Antibody variants against a Burkholderia bacteriophage protein

The target is a bacteriophage protein from Burkholderia, or possibly one domain of it, and the binder is an antibody Fv.

Target sequence: MLTRDYVERELSHIQRMVAMLESDSGTKAYLPGAARVSCPSYWRGRIEALLSTPDMPRHARKISETLLVKIDGMEARFAARASARR

Starting design: VH: EVQLVESGGGLVQPGRSLRLSCTASGFTIIGKYLSWVRQAPGKGLEWVAEIFGVGNITHTEYAESVKGRFTISRDDSKSIVYLQMNSLRTEDTALYYCTRGDGSSFGNIDDSIDYMDVWGKGTTVTVSS VL: DIQMTQSPSSVSASVGDRVTITCRASQSISNYLNWYQQKPGKAPKLLIYAASSLQSGVPSRFSGSGSGTDFTLTISSLQPEDFASYFCQQYYSDSYTFGGGTKVEME

Here is the predicted structure of the unmutated complex.
């Protein structure tokens, strides 16, 4: 019960922050290292930690996996920007 | 257009093997949930297996009735999902559908949304002596 | 595994009738339940998700209710195109399960 509540609360927080990251930091030339929470890789780490939770509810697992798809897209965009700055 | 096309069905004897293919077009299978769902003649629907993959994350699930006998896999470069069916039994006789659940269709944690939004026409497997 | 017990297995009805189909889960599944319609020779089509949310393009005569273990699909005024089979499906666990189906037939 408590573990399930923690997973759902943490996941809701991550969803909100990833949505903000998609809308804000995608339009700026800031590098991922400027602040940890502006880096898609920071949120990947927190999502992967959730996915390691035993007995994770199926719905929460699928939302977590979907957030990883979004993170992969953002990381690819940031990597492309870094290469183009050469 | 988004499509799923199943193939590889046929008539086989019990104990033999068969491999089904599901070819996806109009979307990438990377980051999508693909499933097999079967329907025995005149019977209801039974989910069989699901596969998902993105980056280093891969997830498969199987119905208890097929664990140890069936294996779901995918080839991202060909946009194909496979169902390897070993040790076939007469109760595996069915029309096998390939289906997609899209991660982008899942709601937030408070809205429980998860359904199969794309279905193929199915491929028929008959297991009979 | 979560068993889904659907009733009735069939119902004979006329155009204009109110039809009620029930689905019972062997354990609480919250509102993690879909309803599908399947016409002969066709793949299933989603009608309702999350127990009560109507999918886009589905007529408002379809409604769903319930949570926990007891769920209901209602067709308020049956139309000729509604003669079909109906299935509930839980998605609470990693092993999806469907109800046995309800065939709605012309009387």
């Amino acid at each position: 019960m408590l573990t399930r509540d923690y997973v759902e609360r943490e996941l809701s927080h991550i969803q909100r922050m990833v949505a903000m990251l998609e809308s804000d930091s995608g339009t700026k030339a800031y590098l991922p290292g400027a602040a940890r929470v502006s880096c898609p890789s920071y949120w990947r780490g927190r999502i992967e930690a959730l996915l390691s939770t035993p007995d994770m509810p199926r719905h929460a697992r699928k939302i977590s996996e979907t957030l990883l798809v979004k993170i992969d897209g953002m990381e690819a965009r940031f990597a492309a920007r870094a290469s183009a700055r050469r | 257009e988004v499509q799923l096309v199943e193939s590889g069905g046929g008539l086989v004897q019990p104990g033999r093997s068969l491999r089904l293919s599901c070819t996806a077009s109009g979307f990438t299978i990377i980051g999508k949930y693909l499933s097999w769902v079967r329907q025995a003649p005149g019977k209801g629907l039974e989910w069989v297996a699901e596969i998902f993959g993105v980056g280093n994350i891969t997830h498969t699930e199987y119905a208890e009735s097929v664990k140890g006998r069936f294996t779901i896999s995918r080839d991202d470069s060909k946009s194909i999902v496979y169902l390897q069916m070993n040790s076939l039994r007469t109760e595996d006789t069915a029309l096998y559908y390939c289906t997609r659940g899209d991660g982008s269709s899942f709601g937030n944690i408070d809205d429980s949304i998860d359904y199969m939004d794309v279905w193929g026409k199915g491929t028929t497997v008959t297991v009979s002596s | 595994d979560i068993q889904m017990t659907q009733s009735p297995s069939s119902v004979s009805a006329s155009v204009g009738d109110r039809v009620t189909i029930t689905c019972r889960a062997s354990q609480s599944i919250s509102n993690y339940l879909n309803w599908y319609q399947q016409k002969p020779g066709k793949a299933p089509k989603l009608l309702i998700y999350a127990a009560s949310s109507l999918q886009s393009g589905v007529p408002s005569r379809f409604s769903g209710s319930g949570s926990g273990t007891d769920f209901t699909l209602t067709i308020s005024s049956l139309q000729p195109e509604d003669f079909a089979s109906y299935f509930c499906q839980q998605y609470y666990s990693d092993s999806y399960t469907f109800g046995g189906g309800t065939k709605v037939e012309m009387e």

The site is a helical surface where target Arg58, Arg61 and Lys62 form a basic cluster around His59, with acidic Glu65 and nonpolar Val69 farther along. Numbering runs sequentially along each chain, without an antibody scheme. All structures here are predictions, and every verdict on binding is calculated from them, not measured. Each variant is built on, and compared with, the best design so far, called the reference.

1. What happens on changing heavy-chain Tyr33 to Phe? Result: The variant is a far poorer predicted binder. This CDR-H1 tyrosine lies against target Lys62 and Glu65, hydrogen bonding to Glu65 and the Lys62 backbone. Phenylalanine keeps the ring but lacks the hydroxyl, and the variant cannot be placed reliably on the target, which suggests that those bonds help anchor the antibody.

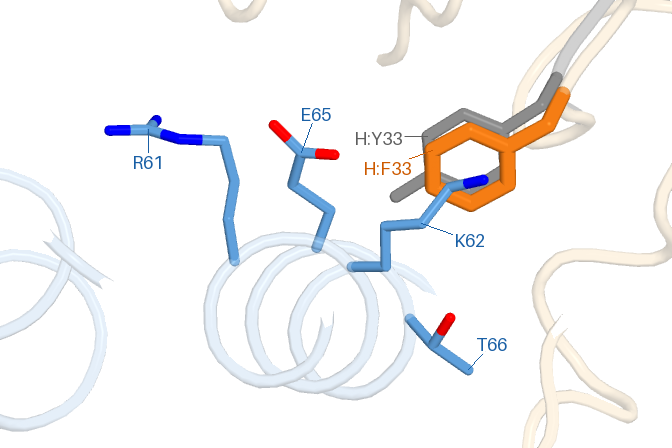
Heavy-chain Tyr33 to Phe, with the old side chain gray, the new one orange, and target Arg61, Lys62, Glu65 and Thr66 blue. The close-ups each come from a single predicted structure, whose polar contacts are dashed; the discussion ignores those that don't recur across predictions.

2. How does heavy-chain Tyr33 to Gly fare alongside light-chain Tyr32 to Trp? Result: The pair is expected to hurt greatly. Glycine removes both ring and hydroxyl, while tryptophan enlarges a CDR-L1 residue that rests on target His59. No dependable binding arrangement emerges. Losing the heavy-chain tyrosine could explain this, but the two effects cannot be separated.

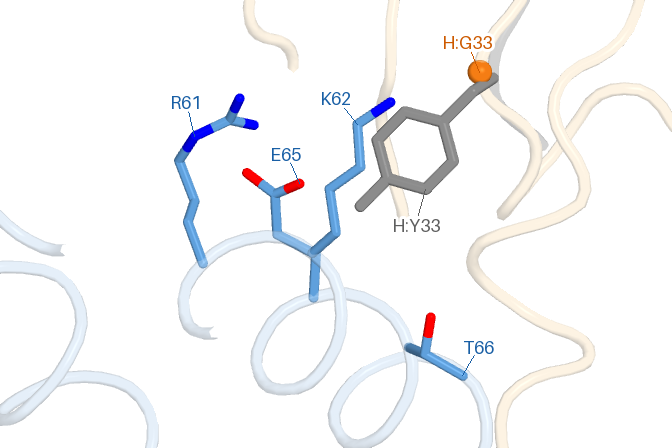
Heavy-chain Tyr33 to Gly near target Arg61, Lys62, Glu65 and Thr66, with the variant overlaid on the reference pose.

3. What does changing light-chain Tyr91 to Asp do? Result: Predicted binding falls sharply. The CDR-L3 tyrosine only grazes target Arg58, yet with aspartate the antibody's placement becomes uncertain. Direct contacts do not explain so large a loss; the ring may support the antibody's own loops.

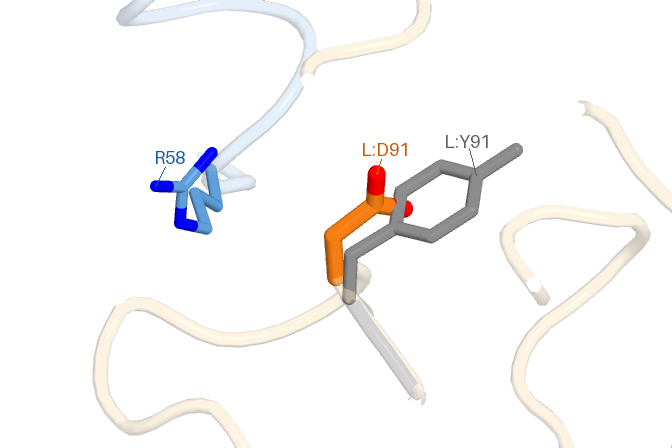
Light-chain Tyr91 to Asp beside target Arg58.

4. What about light-chain Ser93 to Gly? Result: Predicted binding is about the same, and the reference stays. In CDR-L3, serine makes a backbone hydrogen bond to target Arg58, whereas glycine hardly meets that residue. The bond appears dispensable.

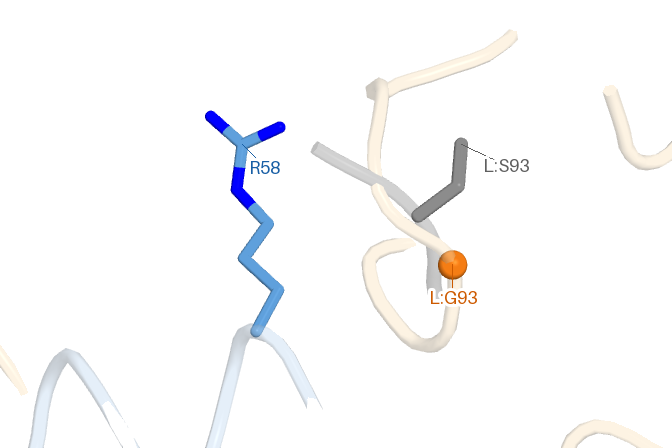
Light-chain Ser93 to Gly beside target Arg58.

5. How does heavy-chain Tyr33 to Trp fare? Result: This change is expected to hurt badly. The tyrosine's bonds to target Lys62 and Glu65 give way to a complex too uncertain to interpret. Tryptophan is aromatic and can donate a hydrogen bond, but its larger, differently shaped ring probably cannot reproduce the tyrosine's geometry.

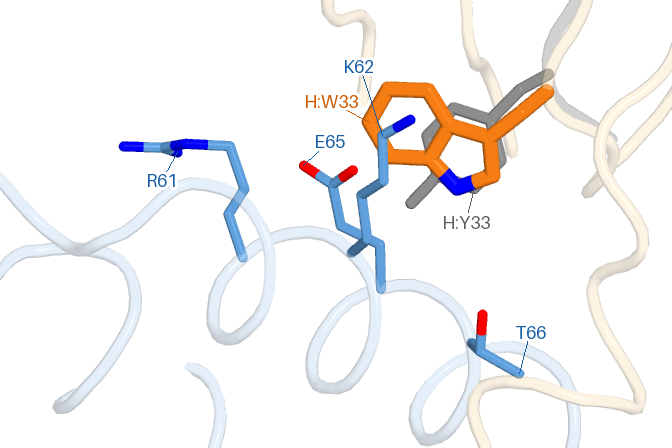
Heavy-chain Tyr33 to Trp among target Arg61, Lys62, Glu65 and Thr66.

6. What happens on changing heavy-chain Ser112 to Tyr? Result: The variant is a better predicted binder and becomes the reference. Serine in this CDR-H3 position contacts only target His59, while tyrosine also reaches Lys62 and Ile63. The broad ring probably covers nonpolar surface that the short serine leaves open.

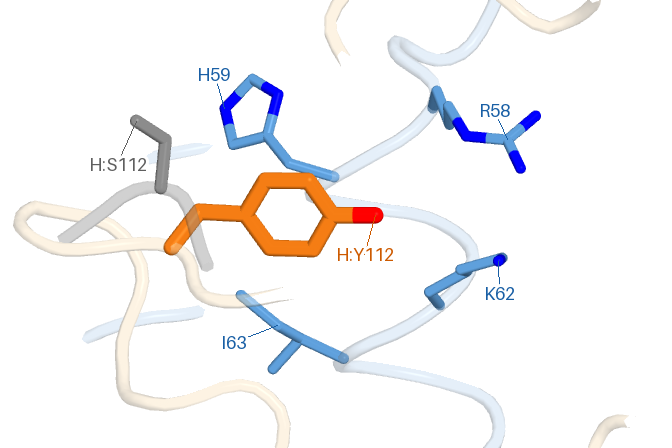
Heavy-chain Ser112 to Tyr with target Arg58, His59, Lys62 and Ile63.

7. What does changing light-chain Tyr96 to Leu do? Result: It is expected to help and is carried forward. Leucine keeps this CDR-L3 position against target Arg58 but gives up the tyrosine's hydrogen bonds to Arg58 and Lys62. Also lost are the salt bridge from heavy-chain Glu50 to target Lys62 and backbone hydrogen bonds from heavy-chain Ile109 to target Gln15 and light-chain Asp94 to target Arg58. These losses do not explain the gain, though a smaller side chain may let the arginine settle more comfortably.

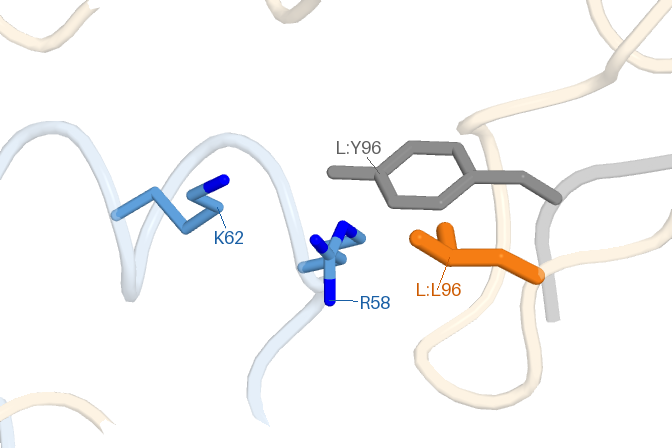
Light-chain Tyr96 to Leu near target Arg58 and Lys62.

8. What comes of combining heavy-chain Tyr33 to Lys with heavy-chain Phe52 to Leu? Result: The combination is a much poorer predicted binder. Lysine loses the tyrosine's packing and its bond to target Glu65, and brings a positive charge close to target Arg58. In CDR-H2, leucine still touches target Glu65 but no longer Val69. Heavy-chain Asp114 loses its salt bridge to target Lys62, although heavy-chain Glu50 and Glu61 gain bridges to target Lys62 and Arg61, respectively. Charge repulsion plausibly contributes, but neither change is isolated.

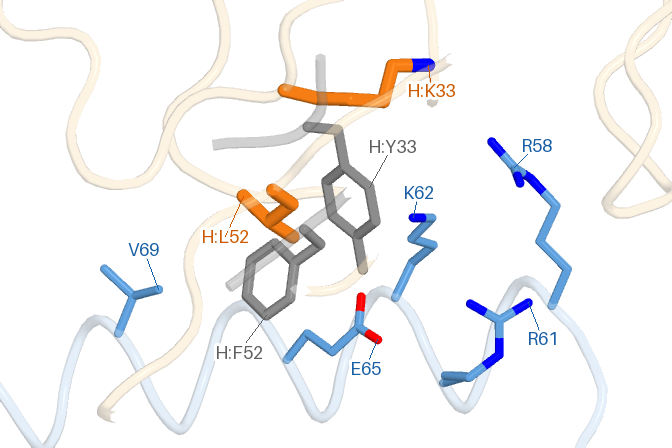
Heavy-chain Tyr33 to Lys and Phe52 to Leu with target Arg58, Arg61, Lys62, Glu65 and Val69.

9. What about heavy-chain Glu50 to Gln? Result: The change is expected to hurt. In the reference, this CDR-H2 glutamate forms a salt bridge with target Arg58. Glutamine, similar in size but neutral, only brushes target Arg58 and Lys62. A new backbone hydrogen bond from light-chain Tyr91 to target Arg58 does not make up the difference, suggesting that the negative charge matters.

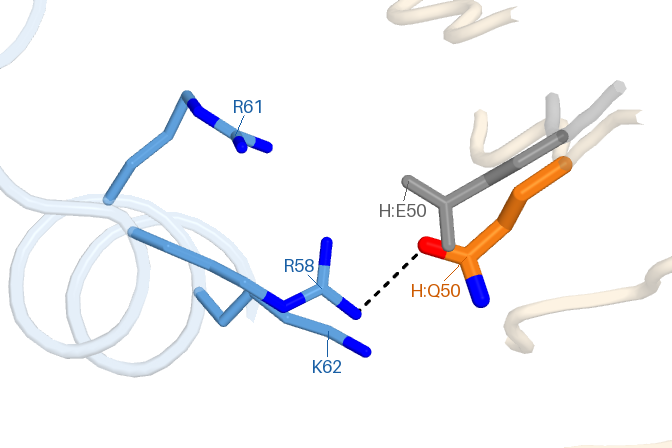
Heavy-chain Glu50 to Gln near target Arg58, Arg61 and Lys62.

10. How does heavy-chain Gly103 to Val fare? Result: It is expected neither to help nor to hurt, and is not kept. The CDR-H3 glycine scarcely reaches target Thr66, whereas valine sits against Lys62 and Thr66. Target Lys62 regains a backbone hydrogen bond with heavy-chain Tyr33 and a salt bridge with heavy-chain Glu50, but loses its packing with heavy-chain Tyr112. The gains and the loss may cancel.

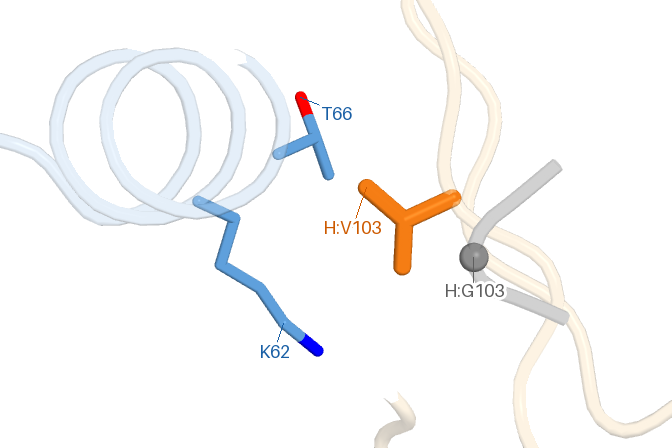
Heavy-chain Gly103 to Val beside target Lys62 and Thr66.

11. What comes of combining heavy-chain Val54 to Trp with heavy-chain Ile57 to Tyr? Result: This is a better predicted binder, and both CDR-H2 changes enter the reference. Where valine touches only target Val69, tryptophan covers Leu68, Val69 and Asp72 and hydrogen bonds to Asp72. Tyrosine trades the isoleucine's contact with target Leu68 for Leu51 and Glu65, hydrogen bonding to Glu65. Heavy-chain Tyr33 and Glu50 recover their bonds to target Lys62, and heavy-chain Phe106 meets target Thr66. Rings bearing hydrogen-bond donors seem to suit this mixed nonpolar and acidic patch, though neither change can be credited alone.

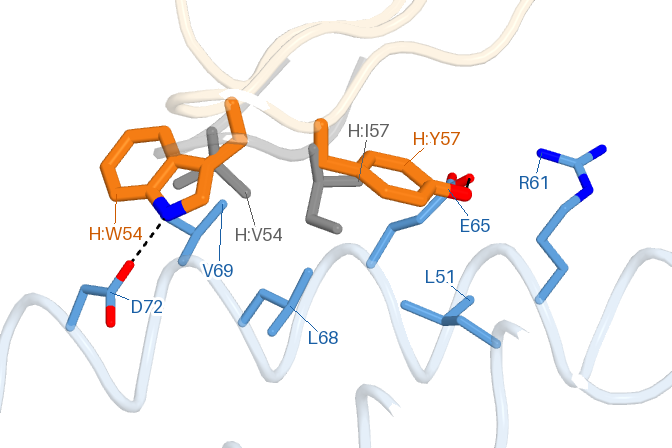
Heavy-chain Val54 to Trp and Ile57 to Tyr with target Leu51, Glu65, Leu68, Val69 and Asp72.

12. What does heavy-chain Gly103 to Val do in this reference? Result: Predicted binding again holds level, so glycine stays. It has no consistent target contact, while valine reaches target Lys62 and Thr66. Heavy-chain Phe52 gains contact with target Val69 as heavy-chain Phe106 leaves target Thr66, and heavy-chain Ser105 replaces heavy-chain Gly107 in bonding to target Gln15. Filling this space seems mainly to redistribute contacts.

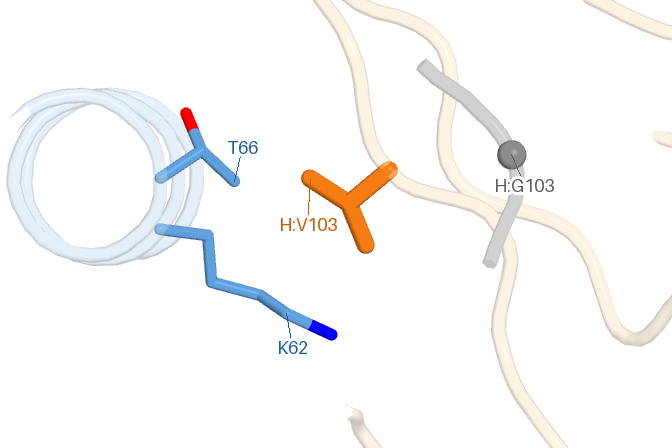
Heavy-chain Gly103 to Val near target Lys62 and Thr66, with the reference overlaid on the variant's pose.

13. What happens on changing light-chain Asp94 to Asn? Result: The variant is a comparable predicted binder and is not adopted. The CDR-L3 aspartate forms salt bridges with target Arg58 and Arg61. Asparagine hydrogen bonds to both and still lies against Arg58. Unlike at heavy-chain Glu50, a neutral amide appears sufficient, perhaps because it keeps hold of the same partners.

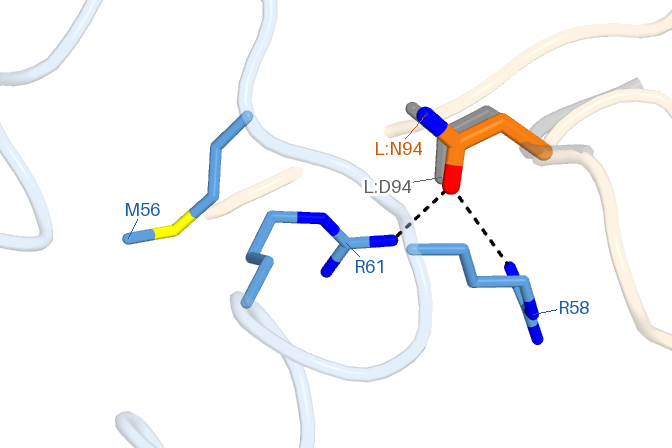
Light-chain Asp94 to Asn with target Met56, Arg58 and Arg61.

14. What about heavy-chain Tyr112 to Phe? Result: Little difference in binding is expected, and tyrosine remains. Both rings contact target His59, Lys62 and Ile63. This suggests that the earlier gain over serine comes from the ring, with little owed to the hydroxyl.

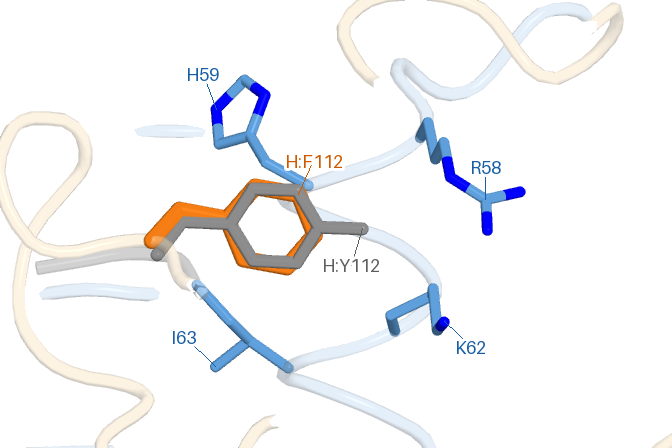
Heavy-chain Tyr112 to Phe among target Arg58, His59, Lys62 and Ile63.

15. How does heavy-chain Gly107 to Asn fare? Result: Predicted binding is essentially unchanged, and the reference stands. Asparagine preserves this CDR-H3 position's backbone hydrogen bond to target Gln15 and adds a bond to Lys70, while heavy-chain Tyr57 picks up target Leu68. The added bond may merely replace bonds to water.

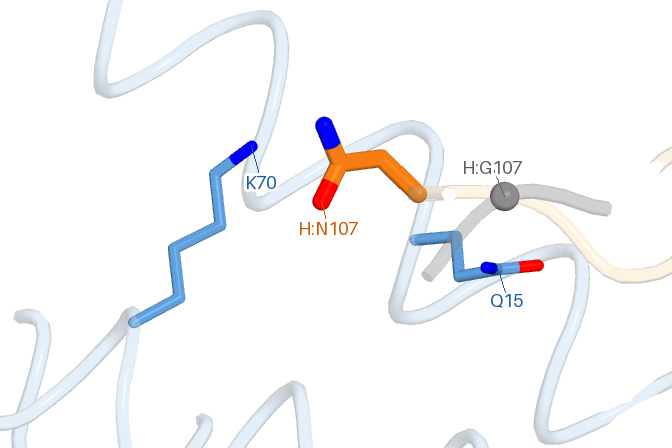
Heavy-chain Gly107 to Asn with target Gln15 and Lys70.

16. What does changing heavy-chain Ile109 to Leu do? Result: It gives a similar predicted binder and is not carried forward. The CDR-H3 isoleucine rests against target Glu8 and His59, and leucine against Glu8 and Leu11. The two equally sized nonpolar side chains apparently trade one neighbor for another at little cost.

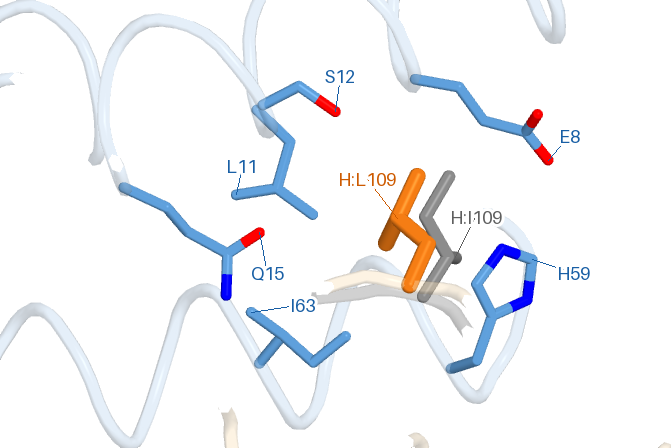
Heavy-chain Ile109 to Leu with target Glu8, Leu11, Ser12, Gln15, His59 and Ile63.

The best design overall is variant 11, carrying heavy-chain Val54 to Trp, Ile57 to Tyr and Ser112 to Tyr, plus light-chain Tyr96 to Leu. It is a far better predicted binder than the start, and its interface is modelled with moderate confidence.

Final design: VH: EVQLVESGGGLVQPGRSLRLSCTASGFTIIGKYLSWVRQAPGKGLEWVAEIFGWGNYTHTEYAESVKGRFTISRDDSKSIVYLQMNSLRTEDTALYYCTRGDGSSFGNIDDYIDYMDVWGKGTTVTVSS VL: DIQMTQSPSSVSASVGDRVTITCRASQSISNYLNWYQQKPGKAPKLLIYAASSLQSGVPSRFSGSGSGTDFTLTISSLQPEDFASYFCQQYYSDSLTFGGGTKVEME

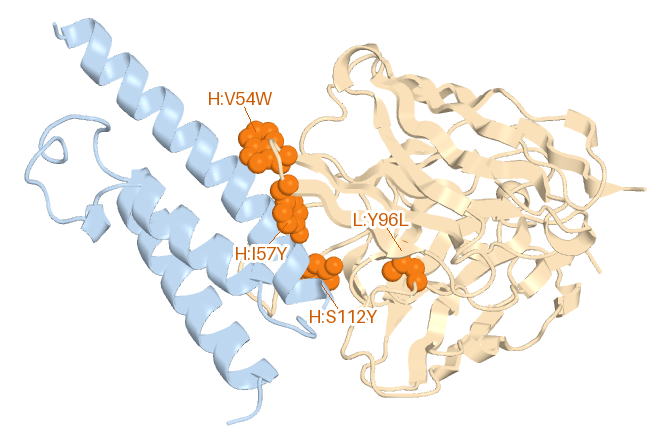
The whole final complex, with the target pale blue, the binder pale orange and side chains that differ from the start as orange spheres.

What does this target want from a binder? The predictions favor tyrosine at heavy-chain position 33, bonding to target Glu65 and the Lys62 backbone, and acidic partners for the basic cluster. Heavy-chain Glu50 and Asp114 both pair with target Arg58 and Lys62, although only the glutamate is tested directly. Nearby, light-chain position 94 accepts an acid or its amide, and light-chain position 96 does better with leucine than tyrosine.

Around that center, the predictions favor aromatic rings: tyrosine or phenylalanine at heavy-chain position 112 against target His59, Lys62 and Ile63, and heavy-chain Trp54 with Tyr57 across the nonpolar patch beside target Glu65 and Asp72. They argue against replacing heavy-chain Tyr33, even with another aromatic, neutralizing heavy-chain Glu50, exchanging light-chain Tyr91 for aspartate and, more tentatively, placing positive charge near target Arg58. Extra contacts from heavy-chain positions 103 and 107 bring no predicted benefit.